The target is an Fe2OG dioxygenase domain-containing protein from Physcomitrium patens.

Target sequence: MRFNFYPTCPCSDKVWGLIAHRDPCMLTILQQDSVGGLQIQTNGQWLGVATVPFSLVVNVGDMLKAMSNGRFQSMLHRVVTNSSKQRLSMAYFCNTTSDAMIGVAPALITKDRPAEYRPFGYAEYSCMPFHPSDLTSIHEYRPHRLDSYKIMPTDSVSE

Starting binder: SAELIVFVFDDDGNRFKIYFYVDGDDVYLVIEIEKDGKKYIIVFEYEEDDEDVGFALIIPDEDDNDTAYHSKDDKEFDVNDIKLPLS

Computed backbone of the complex, before any changes:
């Protein structure tokens, strides 16, 4: 499994900053600037992230959530901005190759915690186009997409 | 027994290493970041009722070499307290 590095597009940052979303990648490492406005949702409430220049924001994406069998959360986040421009410094989106198969790590599957997700292709999952209608859709797409791969309790073989 | 899953990403002198560390029922997600000559180790410890285990804000201290932060406000782990089989 291989990582690819991609720099962020400034236009994408503005649009994503208005719409709450989860990251579809494996992991995001963002070095903050002085502008801030990042918020995360926890326990149903939006909390502001402290704006500390050159600090690192590290958040789990959908792939690591799936690989961990749901142990680590791909949290909803947004950028709240009233400025004419919101620009974050360089972000590292840790992705796997497009042909990778994503599945729960075998060491994290136990009798008491069976696999919660079916294996899936990263290219299939990550091929959400940057489309204006997708950005105006409420944050529901990202959580619902990973939930589409959940193994329902009635679908699993009982012990 | 623990099983280590490792992802490594190198880019122009920066290195990112991501893995799970499993010890019985204890599960950790470990992220090692080497950037601009500094090393950061971020450890997420799985806690069953914790809905925010997946986000961390790391505030670099210029005098500290191996600063580690948990996703909570508390300092649950120091890099020196985590003896992972990564060496």
């Amino acid at each position: 499994m291989r990582f690819n590095f991609y720099p962020t597009c400034p236009c994408s940052d503005k649009v994503w900053g208005l719409i709450a979303h989860r990251d579809p990648c494996m992991l995001t490492i963002l070095q903050q600037d002085s502008v801030g406005g990042l918020q995360i949702q926890t326990n149903g409430q939006w909390l502001g992230v402290a704006t500390v220049p050159f600090s690192l924001v590290v958040n789990v994406g959908d792939m690591l959530k799936a690989m961990s069998n749901g142990r680590f959360q791909s949290m909803l986040h947004r950028v709240v901005t009233n400025s004419s421009k919101q620009r974050l410094s360089m972000a590292y989106f840790c992705n796997t190759t497009s042909d990778a198969m994503i599945g729960v790590a075998p060491a994290l599957i136990t009798k008491d915690r069976p696999a919660e997700y079916r294996p899936f292709g990263y290219a299939e999952y990550s091929c959400m186009p940057f489309h204006p209608s997708d950005l105006t859709s409420i944050h529901e797409y990202r959580p619902h997409r990973l939930d589409s791969y959940k193994i329902m309790p009635t679908d699993s073989v009982s012990e | 027994s623990a099983e280590l899953i490792v992802f490594v990403f190198d880019d122009d002198g920066n290195r990112f290493k991501i893995y799970f560390y499993v010890d019985g029922d204890d599960v950790y997600l470990v992220i090692e970041i080497e950037k601009d000559g500094k090393k950061y180790i971020i450890v997420f410890e799985y806690e069953e009722d914790d809905e925010d285990v997946g986000f961390a804000l790391i505030i670099p201290d210029e005098d500290d070499n191996d600063t580690a932060y948990h996703s909570k406000d508390d300092k649950e782990f120091d890099v020196n307290d985590i003896k992972l089989p990564l060496s």

All structures and effects on binding here are computed, not measured, and each outcome reflects how a structure prediction model rates the interface.

## Mutant 1

F9Y with Y40A scores about level with the starting design, which remains the parent. Binder F9 rests on target F5, whereas tyrosine only grazes N4 and F5. Alanine at binder position 40 gives up the contact with target L56. Neither original ring looks essential.

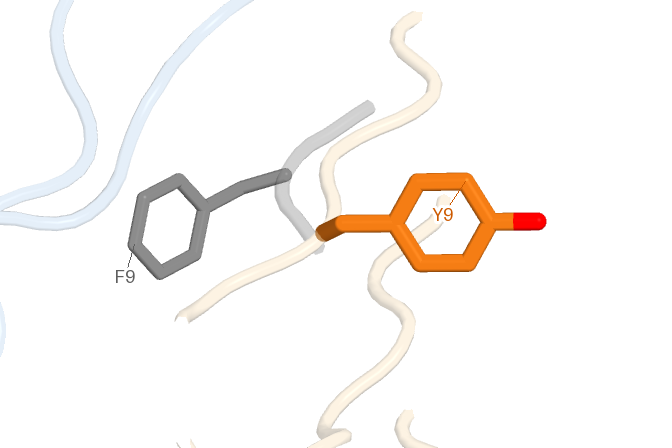
F9Y, with the old binder laid onto the new pose, the old side chain gray and the new one orange; target residues, blue in close-ups, are too distant to appear here. The close-ups each come from a single predicted structure, whose polar contacts are dashed; a bond that most other predictions lack is treated as absent in the text.

## Mutant 2

F9M, E51K and I59V together leave the score essentially unchanged. Methionine lets go of target F5, while valine still reaches target V52. Binder position 51 only brushes target Q73 with either charge, which may be why the reversal is tolerated.

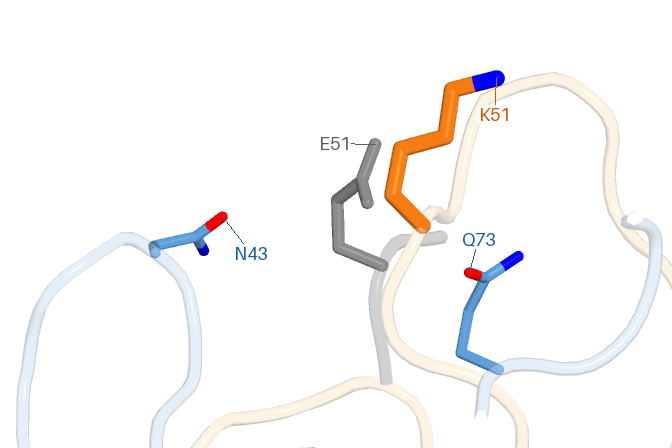
E51K beside target N43 and Q73.

## Mutant 3

With F55W and I58V, the design is about as likely to bind as the parent, by the model. Tryptophan keeps target I40 and V49 and trades V57 for M75. Binder V58 loses side-chain contact with target L56 but retains the backbone hydrogen bond, as expected for a strand-friendly swap.

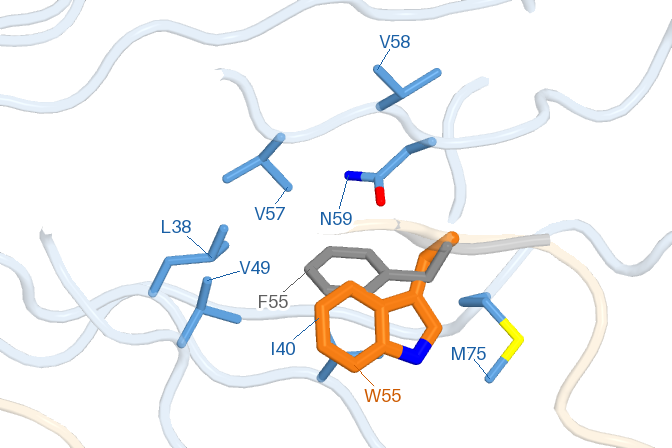
F55W among target L38, I40, V49, V57, V58, N59 and M75.

## Mutant 4

F20D plus D52G scores far below the parent. The binder docks differently, position 20 loses target M67, S68, F72 and L108, and position 52 loses target M75. A carboxylate facing that mostly hydrophobic patch is the likely problem, though the flexible glycine could contribute.

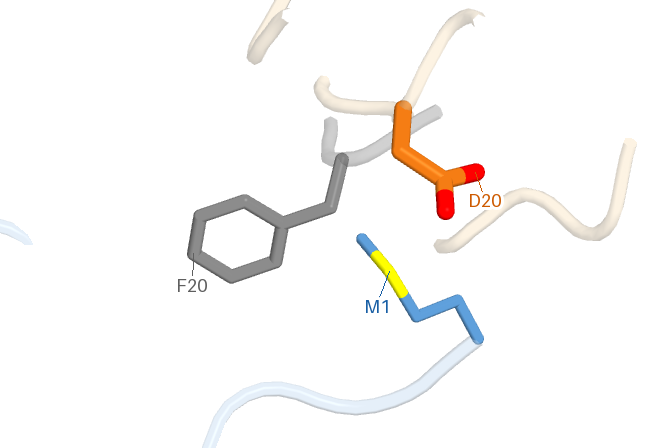
F20D and target M1, with the old binder laid onto the new pose.

## Mutant 5

Combining F9V, V27W and A56I makes binding far less likely, by the model. The mutant cannot be placed reliably, so its contacts are unknown. In the parent, V27 fits against target R71, F72 and L108, and A56 pairs backbones with target V58. Extra bulk could crowd either site.

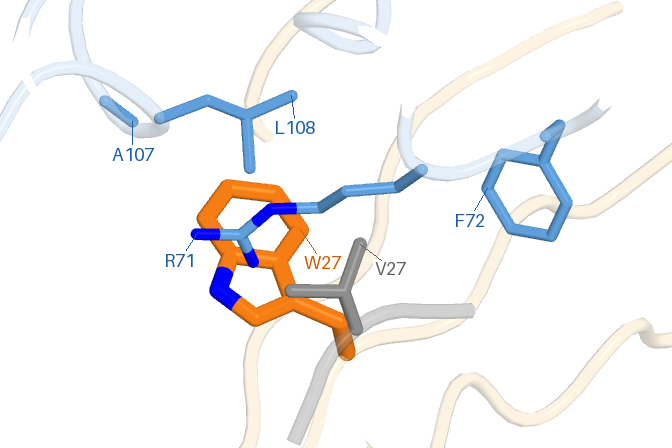
V27W with target R71, F72, A107 and L108.

## Mutant 6

The mutant carrying I5T, F16I and V27R scores far below the parent, and its docking is uncertain. Binder I5 had little contact to lose, while F16 lay against target I29 and Y92. Arginine at 27 would bring a positive charge near target R71 and its hydrophobic neighbours, a plausible cause that is not tested alone.

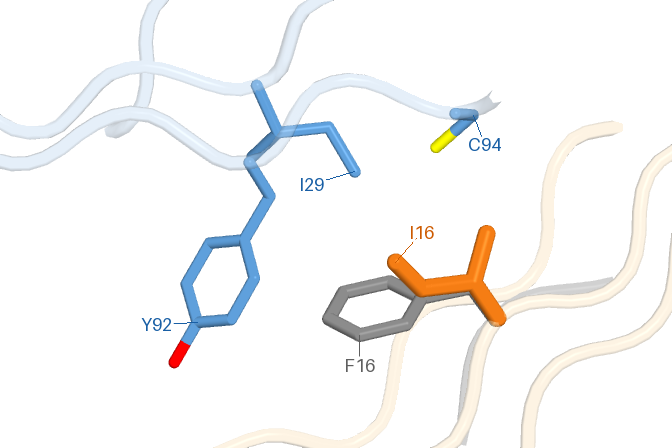
F16I with target I29, Y92 and C94.

## Mutant 7

N14I, F20P and I31L drop the score far below the parent's, leaving no trustworthy pose. Proline removes both the ring that covers the target's F72 patch and a backbone NH in the binder's second strand. That seems more disruptive than changing peripheral N14 or swapping isomers at binder position 31, beside target L27.

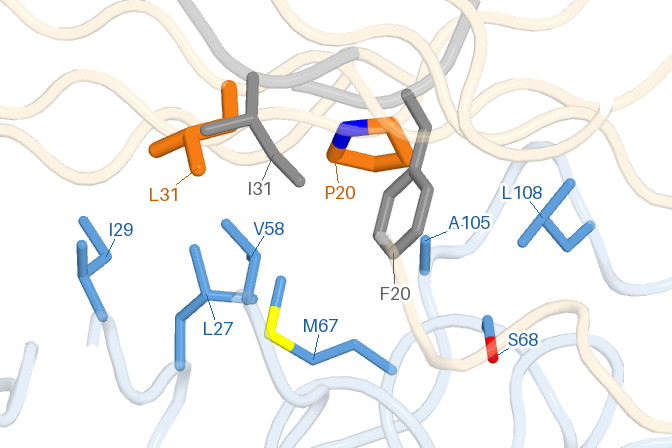
F20P and I31L with target L27, I29, V58, M67, S68, A105 and L108.

## Mutant 8

L29M with K35E scores below the parent. Methionine still meets target L64 and F72, and glutamate loses only a glancing contact with target Q31 and Y92. Elsewhere, binder F16 and I18 part from target I29 and L27, and binder V53 loses its backbone bond to target Q73. The fit may be looser, but neither mutation can be singled out.

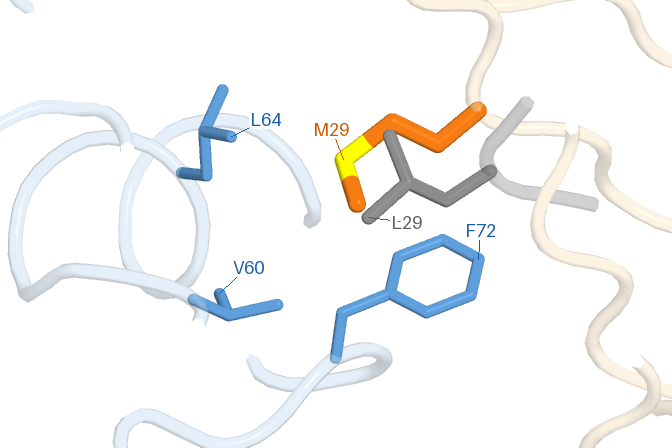
L29M against target V60, L64 and F72.

## Mutant 9

F16V, F20I and V53A score on a par with the parent, still the starting design. Binder V16 moves from target I29 and Y92 to C94, and I20 keeps only target L108. Binder A53 leaves target F72 but holds the backbone bond to Q73. A smaller hydrophobic residue can apparently serve at position 20.

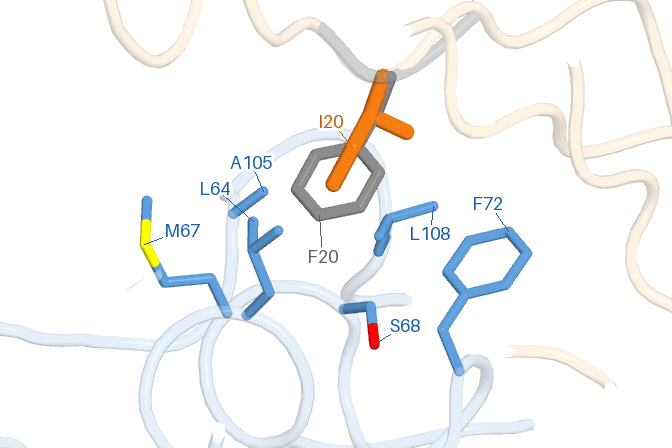
F20I with target L64, M67, S68, F72, A105 and L108.

## Mutant 10

By the model, L29F, I42P and L57E make the design far less likely to bind. No dependable pose emerges, and each mutation is suspect. Phenylalanine may crowd target L64 and F72, proline may break the binder's fourth strand, and glutamate puts a charge where leucine met target V49 and A50.

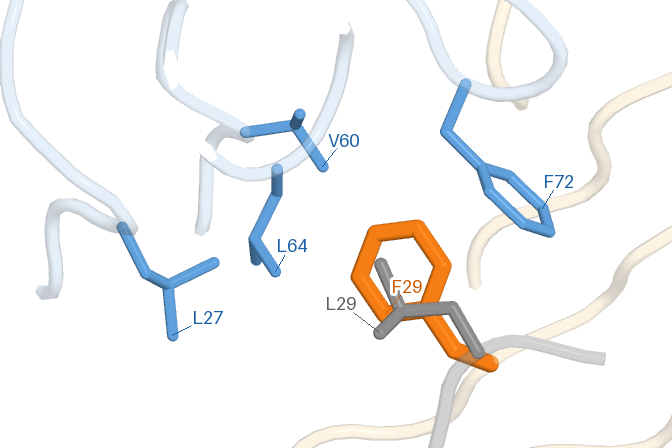
L29F laid onto the parent's pose, with target L27, V60, L64 and F72.

## Mutant 11

G13D, F16V and V53N score above the parent, and this mutant becomes the new parent. Binder V53 had a backbone bond to target Q73; asparagine hydrogen-bonds to the backbones of both R71 and Q73 while staying against F72. Binder D13 makes no lasting contact, and V16 now meets target F5. Since F16V also appears in the neutral mutant 9, a polar side chain satisfying the target loop is an attractive explanation, though V53N is not isolated.

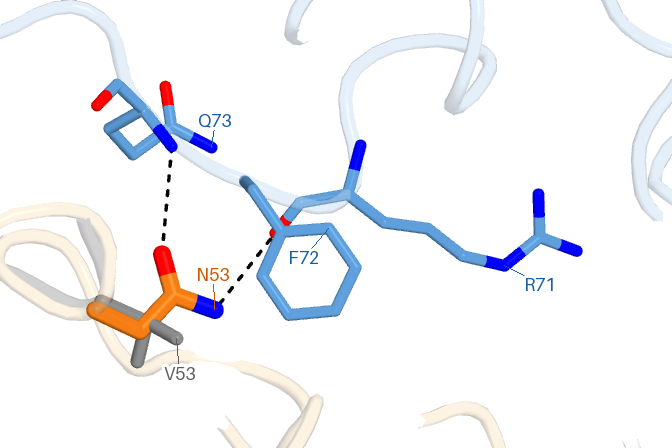
V53N beside target R71, F72 and Q73.

## Mutant 12

F55I and I59Y make no real difference to the score and are not kept. Isoleucine holds target I40 and V57 and exchanges V49 for N59 and M75, while tyrosine preserves the contact with target V52. Taken with F55W, this suggests binder position 55 accepts varied hydrophobic shapes.

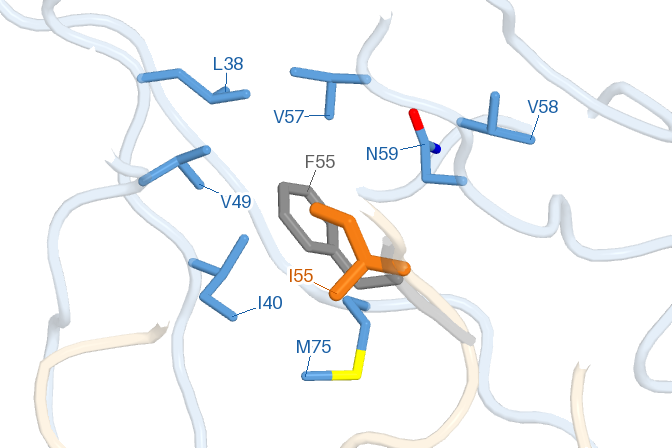
F55I among target L38, I40, V49, V57, V58, N59 and M75.

## Mutant 13

V8L plus F20R scores far below the parent, with no reliable placement. The parent's V8 only skims target F3, but its F20 covers target L64, M67, S68, F72 and L108. Alongside F20D, the result suggests this patch resists either charge.

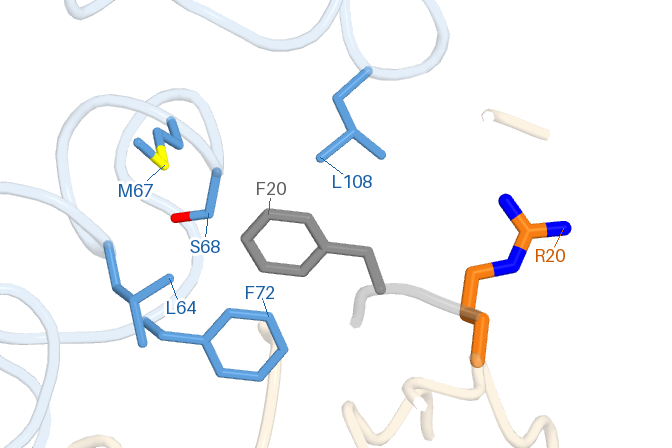
F20R laid onto the parent's pose, with target L64, M67, S68, F72 and L108.

## Mutant 14

L29K, I59K and N80Q leave the design far less likely to bind, by the model. The pose shifts, and binder K29 touches target V60 and F72 where leucine touched L64 and F72. Binder K59 keeps target V52, and position 80 stays off the interface, so burying a charge at 29 is the likeliest cost.

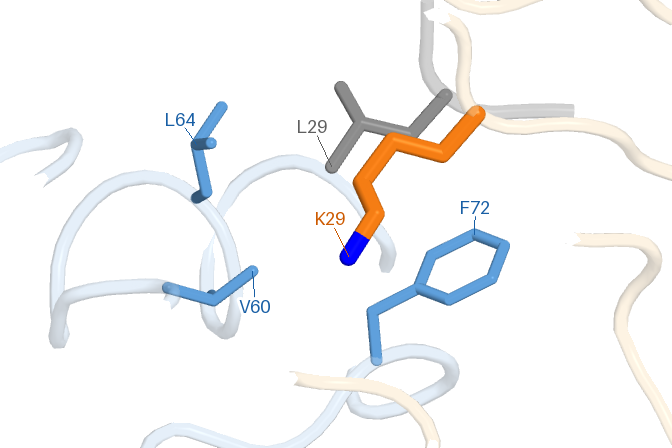
L29K with target V60, L64 and F72.

## Mutant 15

I42A with I58V scores above the parent, and both mutations carry forward. Alanine gives up a faint contact with target V58, and valine keeps the backbone bond to target L56, so the local contacts do not explain the gain. Smaller side chains may let the sheet settle: binder I31 and I33 now reach target V58 and L56, and binder K35 hydrogen-bonds to target Q31, although contacts with target V49 and V52 are lost.

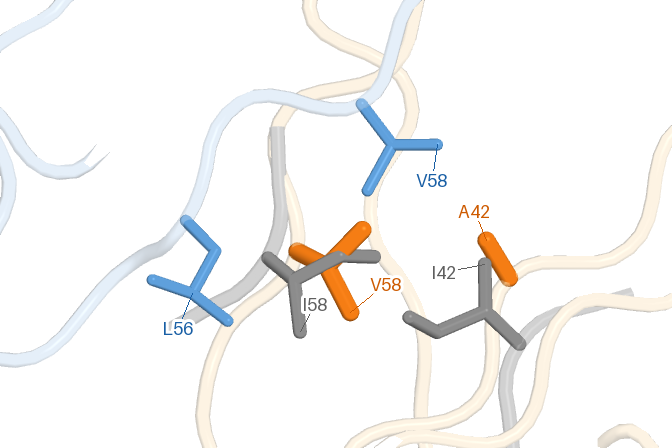
I58V and I42A with target L56 and V58.

## Mutant 16

K35F and K39I score about the same as the new parent, which stays. Binder K35 hydrogen-bonds to target Q31 and Y92, whereas phenylalanine lies against both and reaches L56. Added packing may offset the lost bonds. Binder position 39 has no stable contact either way.

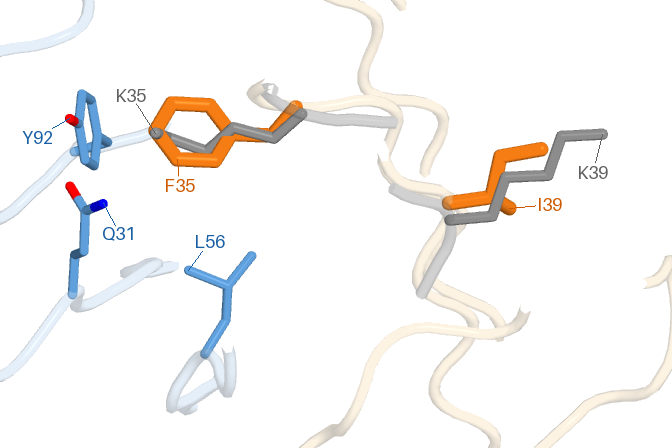
K35F and K39I with target Q31, L56 and Y92.

## Mutant 17

Pairing D12E with K35F leaves predicted binding about where it was, and neither is kept. Binder position 12 remains off the interface, and F35 again lies on target Q31, L56 and Y92, supporting the idea of an even trade.

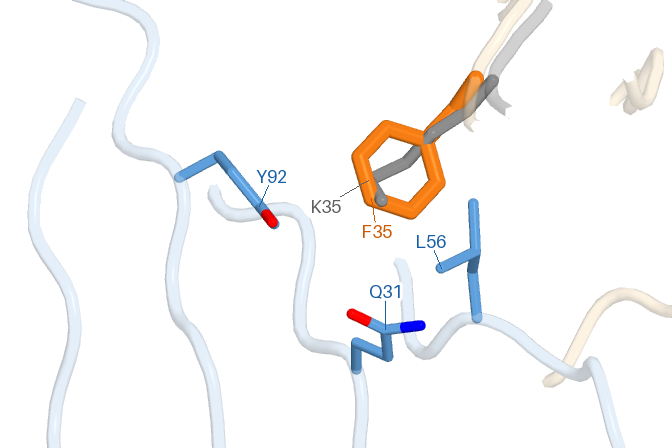
K35F with target Q31, L56 and Y92.

## The resulting design

The best design is mutant 15, which carries G13D, F16V, I42A, V53N and I58V and scores far above the start, with a confidently predicted interface.

Final binder: SAELIVFVFDDDDNRVKIYFYVDGDDVYLVIEIEKDGKKYIAVFEYEEDDEDNGFALVIPDEDDNDTAYHSKDDKEFDVNDIKLPLS

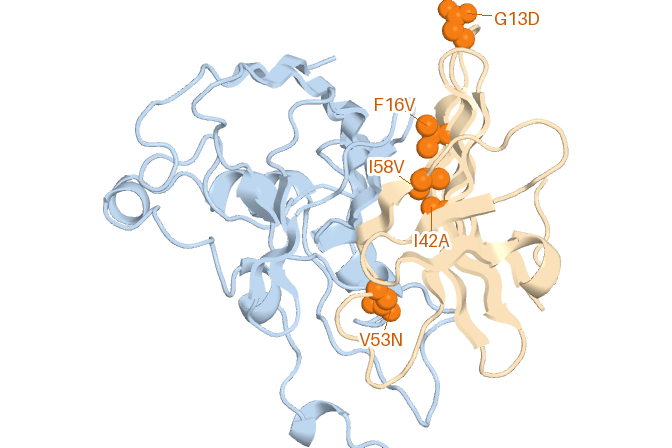
The final complex, with the target pale blue, the binder pale orange and side chains that differ from the start as orange spheres.

## What this target wants

The predictions favor a hydrophobic sheet face, with binder F20, V27 and L29 covering the patch around target L64, M67, F72 and L108. Position 20 accepts phenylalanine or isoleucine, while 27 and 29 look safest as valine and leucine. Binder I18, I31 and I33 extend this face over target L27, I29 and L56.

The models also pair the backbones of binder positions 54, 56 and 58 with target V60, V58 and L56. Beside that pairing, they favor a hydrophobic residue at binder position 55 and, in the combinations tried, asparagine at 53 and smaller side chains at 42 and 58. Positions 9, 16 and 59 seem more forgiving, and 35 takes lysine or phenylalanine.

Avoid charge at binder positions 20, 27, 29 and 57, extra bulk at 27, 29 and 56, and proline within the strands. Each warning is inferred from mutants carrying several mutations, all of which score far below their parent.